A nanobody against a bacterial phosphatase domain

The target is a phosphotyrosine protein phosphatase I domain-containing protein from unclassified Deltaproteobacteria. The binding site consists mostly of loops, with exposed aromatic side chains and backbone groups available for hydrogen bonding.

Target sequence: MKKVIFLCLGNSCRSQMAEAFAKMYGKGIIEAYSAGARPAGYVHSHTVTVMNEVGVNLGGHTSKPIDRNFLEQMDWVVTMTRESRAVVSSLPSHIHCVHWDVDDPVFVFGKEERVLQAFRLTRDHIKKKVLALIEDIKQRD

Starting nanobody (VHH) sequence: QVQLVESGGGLVQAGGSLRLSCAASGFTIRNAGMAWYRQAPGKEREWVAAIFEIYGIIKYADSVKGRFTISRDNAKNTVYLQMNSLKPEDTAVYYCYVQTPYGYWGQGTQVTVSA

Computed backbone of the complex, before any changes:
């Protein structure tokens, strides 16, 4: 199995979604992890809500900091935040480093329905990215 | 238990100023997205300002930019809304809201701006 870590800013939304989808759809292919460049210390309640809407349980998921030594043990490092750029650029060259341009819905403000819709759009975008990553990993092996 | 308690509302003449406070308990405001909303009679509640300090985010609705300032005092676990150059259309009940990690509303504080 390939070790894949997903990095975002807070580890409260985007990387949690990616880890969960990778665990679900990448079973037997991917060993999935996540971390944050500036961890929030919790998984966002809207993250839990919108993932539950598609049958994905985030039980046991935590918001945690990037550990460089752990990062060096990965086969793939997927980042969604510029704040991790320095640590990612210093990784050994055999590690596949990928950047995903995915907006952080944590910073969308307004009515709850608008905010929840931003989380749903992010969820769906990340699902597509994860499914594509799984196929890329399978083709390389 | 999460609680949000607003204070500082009142009656003020147009062109005047007020400072609203939102005292938070049950969580640390530094790690949370905090916002002010307002609701005028017969209208939907509208967003006014937000602060998410851990990420350096401060945002304002267009109708209040340049007049209102959101800030915080982490030692008091309190968020503020400084409202300057007040207009009669700023008359509303102002609500404090924590957007992250919870969706909790304060009880609101009345702001009335007379012509």
């Amino acid at each position: 199995m390939k070790k894949v870590i997903f990095l975002c800013l807070g580890n409260s939304c985007r990387s949690q979604m990616a880890e969960a989808f990778a665990k679900m759809y990448g079973k037997g292919i991917i060993e999935a992890y996540s971390a944050g460049a500036r961890p929030a210390g919790y998984v966002h309640s809207h993250t839990v809500t919108v993932m539950n809407e598609v049958g994905v349980n985030l039980g046991g998921h935590t918001s945690k900091p990037i550990d460089r030594n752990f990062l060096e043990q990965m086969d793939w490092v997927v980042t969604m935040t510029r704040e991790s750029r320095a640590v990612v650029s210093s990784l050994p060259s055999h590690i596949h480093c990928v950047h995903w341009d995915v907006d952080d819905p944590v910073f969308v403000f307004g009515k709850e329905e608008r905010v929840l819709q931003a989380f749903r759009l992010t969820r769906d975008h990340i699902k597509k990215k994860v499914l594509a990553l799984i196929e890329d990993i399978k083709q390389r092996d | 238990q999460v609680q949000l308690v607003e204070s500082g509302g009142g009656l003020v003449q147009a062109g005047g100023s007020l400072r609203l406070s939102c005292a938070a308990s049950g969580f640390t405001i530094r790690n949370a997205g905090m916002a002010w909303y307002r609701q005028a009679p017969g209208k939907e509640r509208e967003w006014v300002a937000a602060i998410f300090e851990i990420y350096g985010i401060i945002k304002y609705a267009d109708s209040v930019k340049g007049r209102f300032t959101i800030s915080r005092d982490n030692a008091k676990n309190t968020v503020y809304l400084q409202m300057n150059s007040l207009k009669p259309e700023d008359t509303a009940v102002y609500y404090c809201y924590v957007q992250t990690p919870y969706g909790y509303w304060g009880q609101g504080t009345q702001v009335t701006v007379s012509a």

All structures and outcomes here are computed rather than measured, and real binding may differ. Numbering is sequential along each chain and follows no antibody scheme.

At the start, the binder's CDR2 and nearby framework cover target Val106, Phe107 and Phe109, and CDR2 also reaches target Arg38. CDR3 lies against target Tyr42 and Ser45. Each design is built on and compared with the reference, the best design so far.

What happens when binder isoleucine 57 changes to serine and proline 101 to glycine? Computed binding goes down sharply, and the start remains the reference. Ile57 rests against target Phe107, while Pro101 meets target Tyr42 and Ser45. The mutant cannot be placed reliably, so its contacts are unknown. Lost nonpolar surface is a plausible cause, but neither mutation can be blamed alone.

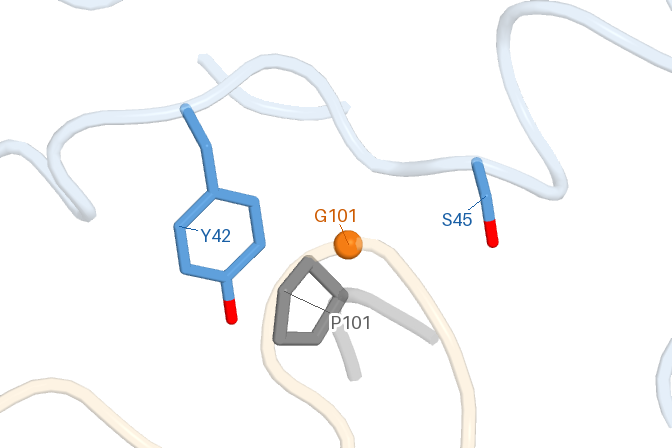
Proline 101 to glycine, with the old side chain in gray, the new residue in orange, and target Tyr42 and Ser45 in blue. Dashes in these pictures mark polar contacts in a single prediction; the text follows the consensus of the predictions, so the two can differ.

What about binder proline 101 to arginine? Predicted affinity increases, and this design becomes the reference. Arginine gives up proline's contact with target Tyr42 but keeps the hydrogen bond to target Ser45 and adds a bond between their backbones. Unlike proline, it has a backbone NH to donate, which may explain the gain. Binder Phe52 also picks up target Phe109.

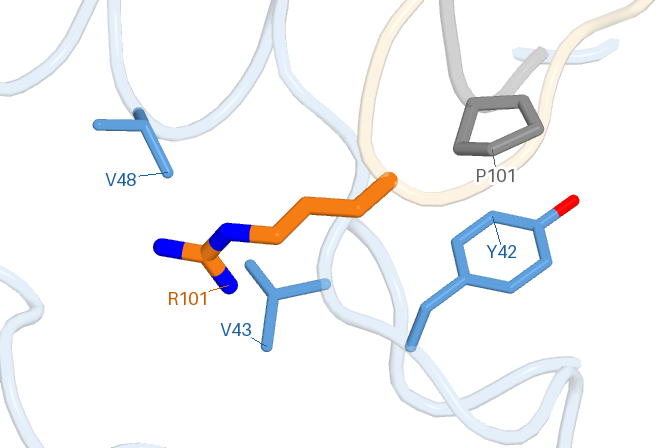
Proline 101 to arginine, with target Tyr42, Val43 and Val48.

How does binder glutamine 99 to leucine fare in CDR3? The predicted effect is negative, so glutamine stays. Gln99 lies against target His44 and has a backbone hydrogen bond to target Tyr42. Leucine loses that bond and only grazes target His44 and Phe109, suggesting a poorer fit.

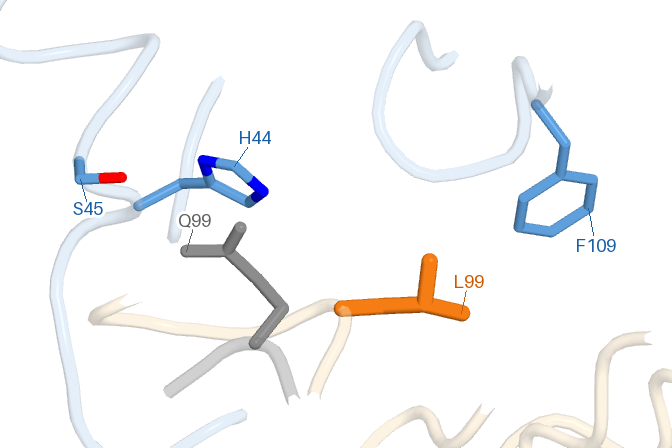
Glutamine 99 to leucine, with target His44, Ser45 and Phe109.

Does binder tyrosine 102 to asparagine make a difference? Computed binding is about the same, and the reference stands. The CDR3 tyrosine leans on target Ser45, which the smaller asparagine hardly reaches, so this contact appears to contribute little.

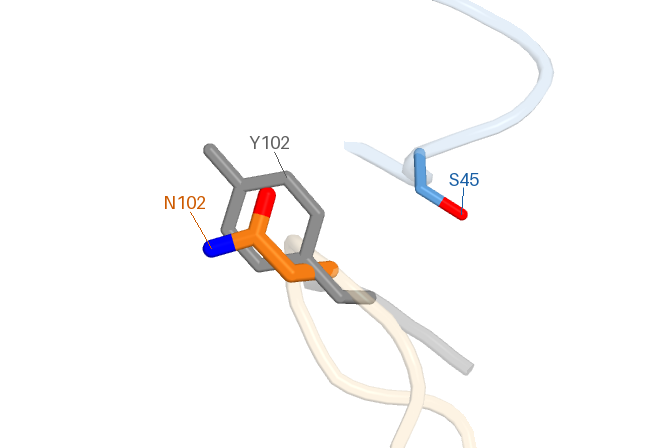
Tyrosine 102 to asparagine, with target Ser45.

In CDR2, what does binder tyrosine 55 to phenylalanine do? The predicted effect is neutral, and tyrosine is retained. Both rings contact target Leu9, Arg38 and Phe107. Removing the hydroxyl costs a hydrogen bond to the Arg38 backbone, while contact with target Gly10 appears. The ring seems to matter more than its hydroxyl.

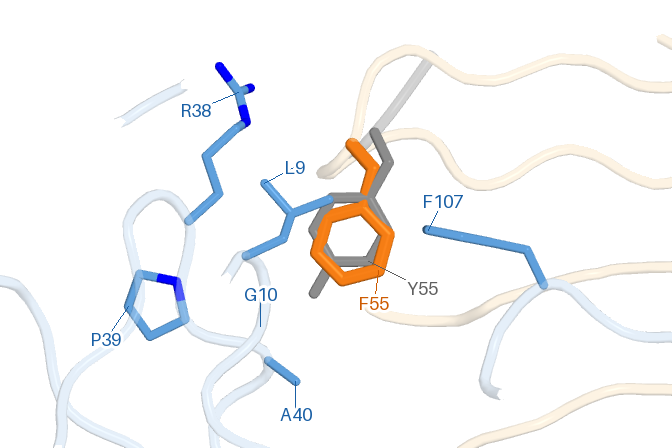
Tyrosine 55 to phenylalanine, with target Leu9, Gly10, Arg38 and Phe107.

What follows from binder arginine 101 to glutamine? Predicted affinity is essentially unchanged, so arginine stays. Glutamine preserves the backbone hydrogen bonding to target Ser45 and also touches target Tyr42. This supports the idea that arginine's advantage over proline comes from its backbone rather than its charge.

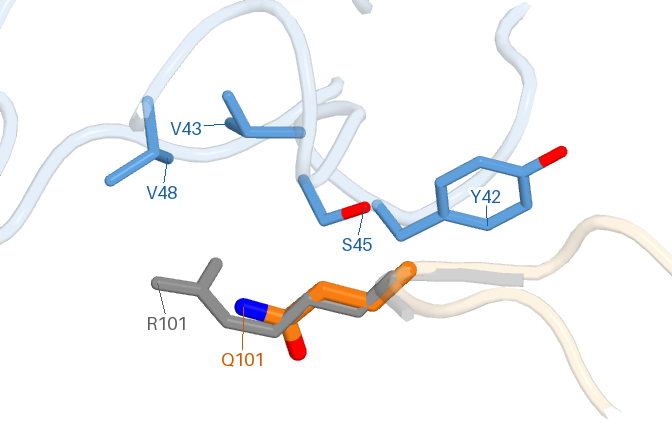
Arginine 101 to glutamine, with target Tyr42, Val43, Ser45 and Val48.

Next door, how does binder threonine 100 to proline fare? It is disfavored by the calculation and dropped. Threonine only brushes target Tyr42, whereas proline contacts target Tyr42 and His44 and makes a backbone hydrogen bond to Ser45. However, binder Phe52 and Lys59 lose target Phe109, and binder Gln99 loses its bond to Tyr42. The rigid ring may gain local contact at the expense of the wider fit.

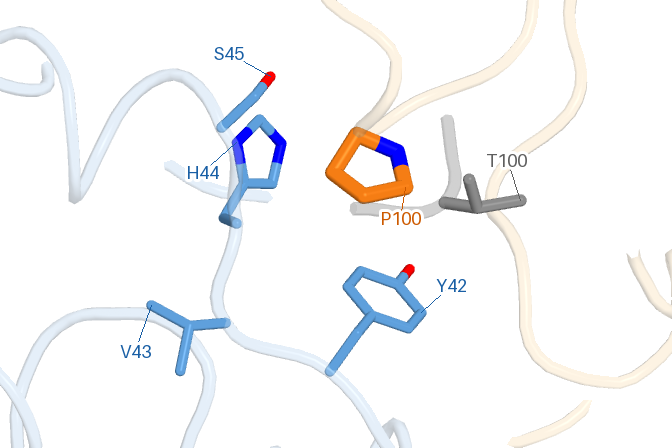
Threonine 100 to proline, with target Tyr42, Val43, His44 and Ser45.

What comes of pairing binder isoleucine 54 to leucine with glycine 103 to lysine? Computed binding goes up, and both mutations enter the reference. In CDR2, either residue at position 54 makes a backbone hydrogen bond to target Arg38. In CDR3, glycine scarcely reaches target Ser45, while the long, positive lysine forms a salt bridge with target Glu112. That charge pair is a plausible cause, although contacts also shift elsewhere and neither mutation is tested alone.

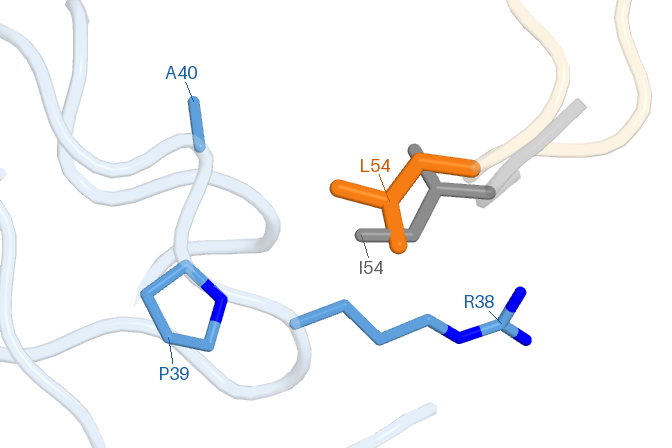
Isoleucine 54 to leucine, with target Arg38, Pro39 and Ala40.

And binder phenylalanine 52 to tryptophan with threonine 100 to serine? Predicted affinity decreases, so neither is kept. The larger CDR2 ring adds target Phe107 to its contact with Val106, and serine retains threonine's current contacts with target Tyr42 and Ser45. Elsewhere, binder Asn31 loses its bond to Tyr42, and binder Gln99 trades target His46 for Tyr42. These shifts may account for the decline, but cannot be assigned to either mutation.

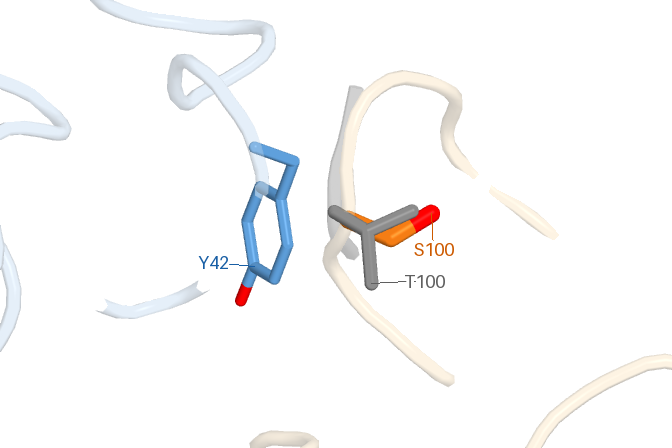
Threonine 100 to serine, with target Tyr42.

What does binder threonine 100 to glycine do? It is computed to be favorable and joins the reference. Glycine gives up contact with target Tyr42 but extends the backbone hydrogen bonding to target Ser45. Binder Ala35, Tyr37 and Phe52 gain contact with target Phe109, Gly110 and Phe107, respectively, though some other contacts go. Having no side chain probably lets the loop settle more comfortably.

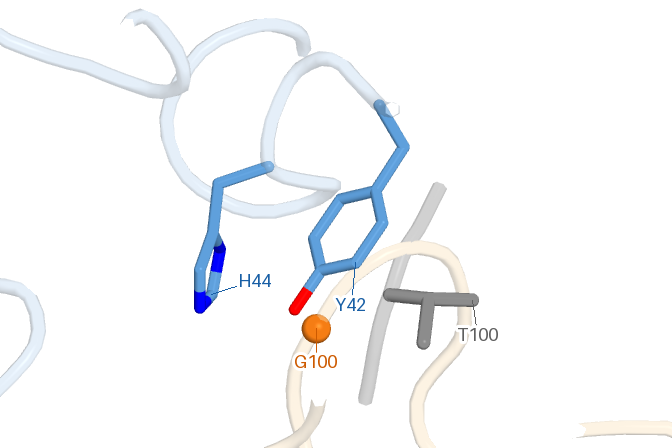
Threonine 100 to glycine, with target Tyr42 and His44.

How does the interface respond to binder glutamine 99 to isoleucine? The predicted effect is strongly negative, and glutamine stays. In this reference, Gln99 hydrogen-bonds to the backbone of target Val108 and touches target Phe109. Isoleucine keeps Phe109 and gains a backbone bond to target Tyr42, but loses the Val108 bond. Binder Asn31 and Tyr37 also lose hydrogen bonds. Together with the leucine result, this suggests that the position needs glutamine's polar, flexible side chain.

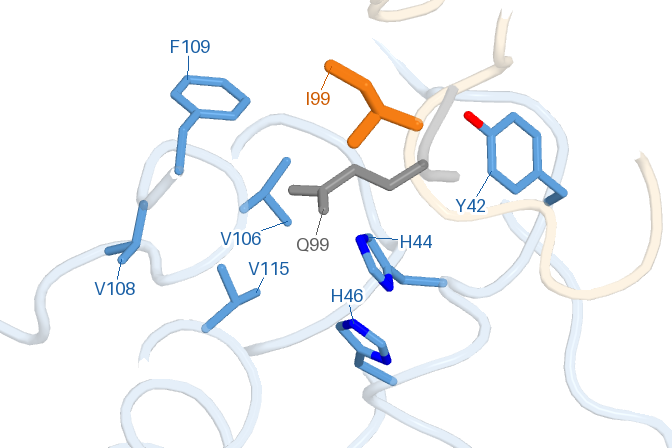
Glutamine 99 to isoleucine, with target residues including Tyr42, Val108 and Phe109.

In CDR1, what about binder glycine 33 to glutamate? Computed binding goes down, so glycine remains. Glutamate makes fuller contact with target Phe109, which glycine only skims, but binder Ala35, Tyr37 and Phe52 lose their recently gained contacts. A larger, charged group may be hard to accommodate beside this nonpolar patch.

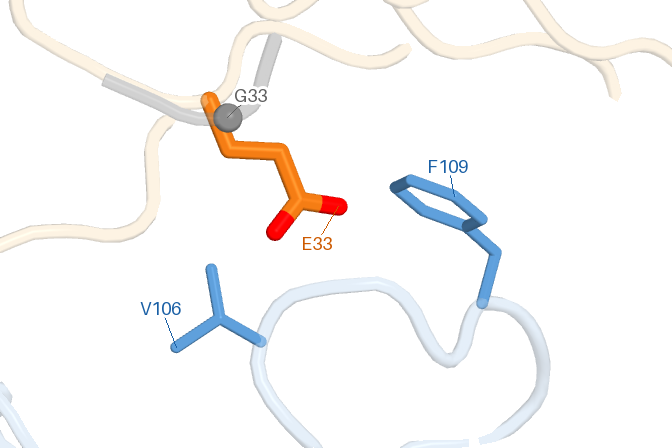
Glycine 33 to glutamate, with target Val106 and Phe109.

What is the effect of binder glycine 56 to aspartate in CDR2? Predicted affinity holds about level, and the mutation is not kept. Glycine has no consistent target contact, whereas aspartate forms a salt bridge with target Arg38. The cost of stripping water from the charges may offset their attraction.

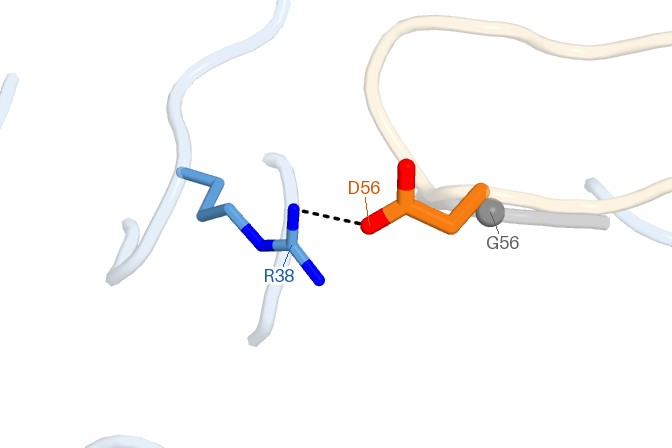
Glycine 56 to aspartate, with target Arg38.

How does binder tyrosine 55 to phenylalanine fare in the current reference? The predicted effect is again neutral, and tyrosine stays. The ring keeps target Leu9 and Phe107, loses Arg38 and its backbone hydrogen bond, and gains target Gly10 and Val106. The exchange appears roughly even.

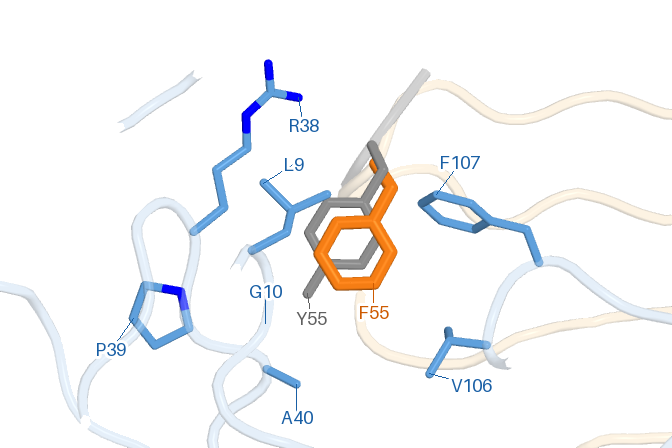
Tyrosine 55 to phenylalanine, with target Leu9, Gly10, Arg38, Val106 and Phe107.

What happens with binder glycine 100 to aspartate? It is strongly disfavored by the calculation, and glycine is retained. Aspartate touches and hydrogen-bonds to target Tyr42 and His44, but the backbone bonding to target Ser45 disappears. Binder Asn31, Ala35 and Tyr37 lose contacts too. The new side chain seems to pull the loop out of a better arrangement.

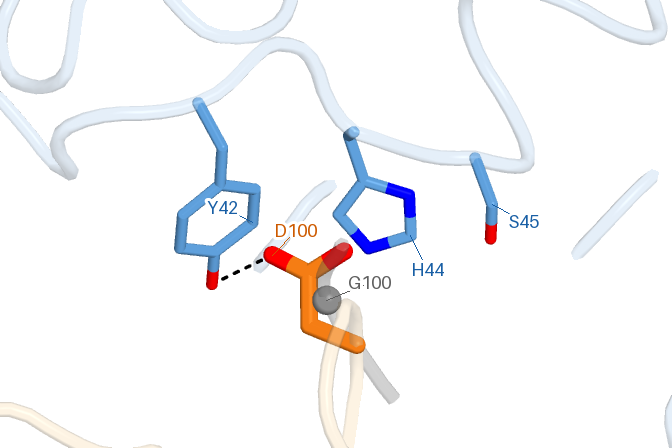
Glycine 100 to aspartate, with target Tyr42, His44 and Ser45.

What results from binder phenylalanine 52 to histidine with leucine 54 to isoleucine? Predicted affinity decreases greatly, and neither is carried forward. Phe52 sits against target Val106 and Phe107, while the more polar histidine only grazes target Tyr42. Ile54 touches target Arg38 and Ala40 but lacks leucine's backbone bond to Arg38, and binder Tyr55 loses Arg38 as well. Loss of the nonpolar ring is a reasonable suspect, though the mutations are not separated.

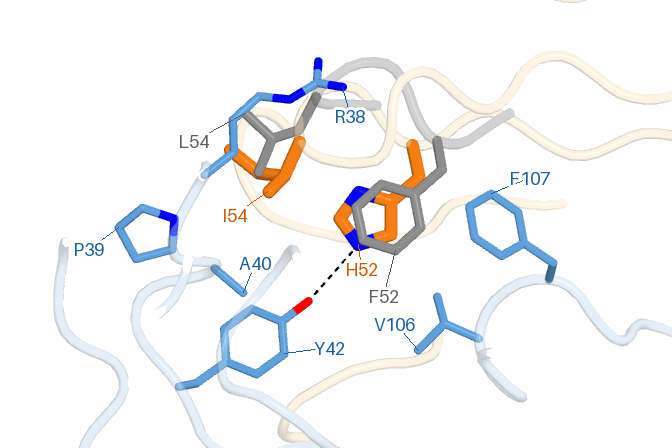
Phenylalanine 52 to histidine and leucine 54 to isoleucine, with target Arg38, Ala40, Tyr42, Val106 and Phe107.

The best design overall carries isoleucine 54 to leucine, threonine 100 to glycine, proline 101 to arginine and glycine 103 to lysine. Its computed binding is far better than that of the start, and its interface is predicted with moderate confidence.

Final sequence: QVQLVESGGGLVQAGGSLRLSCAASGFTIRNAGMAWYRQAPGKEREWVAAIFELYGIIKYADSVKGRFTISRDNAKNTVYLQMNSLKPEDTAVYYCYVQGRYKYWGQGTQVTVSA

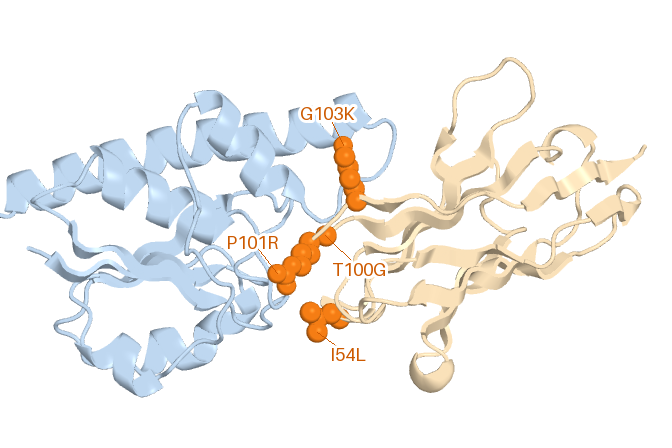
The final complex, with the target in pale blue, the binder in pale orange and side chains that differ from the start as orange spheres.

Against this target, the predictions favor nonpolar cover for target Val106, Phe107 and Phe109, supplied by binder Ala35, Trp47, Ala50, Phe52 and Ile57, with either tyrosine or phenylalanine at 55. Hydrogen bonds surround this patch, including those from binder Tyr37, Lys59 and Gln99 to the target backbone. In CDR3, they favor glutamine at 99, glycine at 100 for backbone pairing with target Ser45, and arginine or glutamine at 101. Binder Lys103, facing target Glu112, is favored in combination with Leu54.

The predictions argue against branched nonpolar residues at binder position 99, proline or aspartate at 100, and glutamate at 33. Replacing binder Phe52 or Ile57 also looks risky, though that evidence comes from paired mutations. A new local contact, even a salt bridge, is not enough by itself: the calculation tends to favor designs that keep both the aromatic patch covered and the backbone bonded to target Ser45.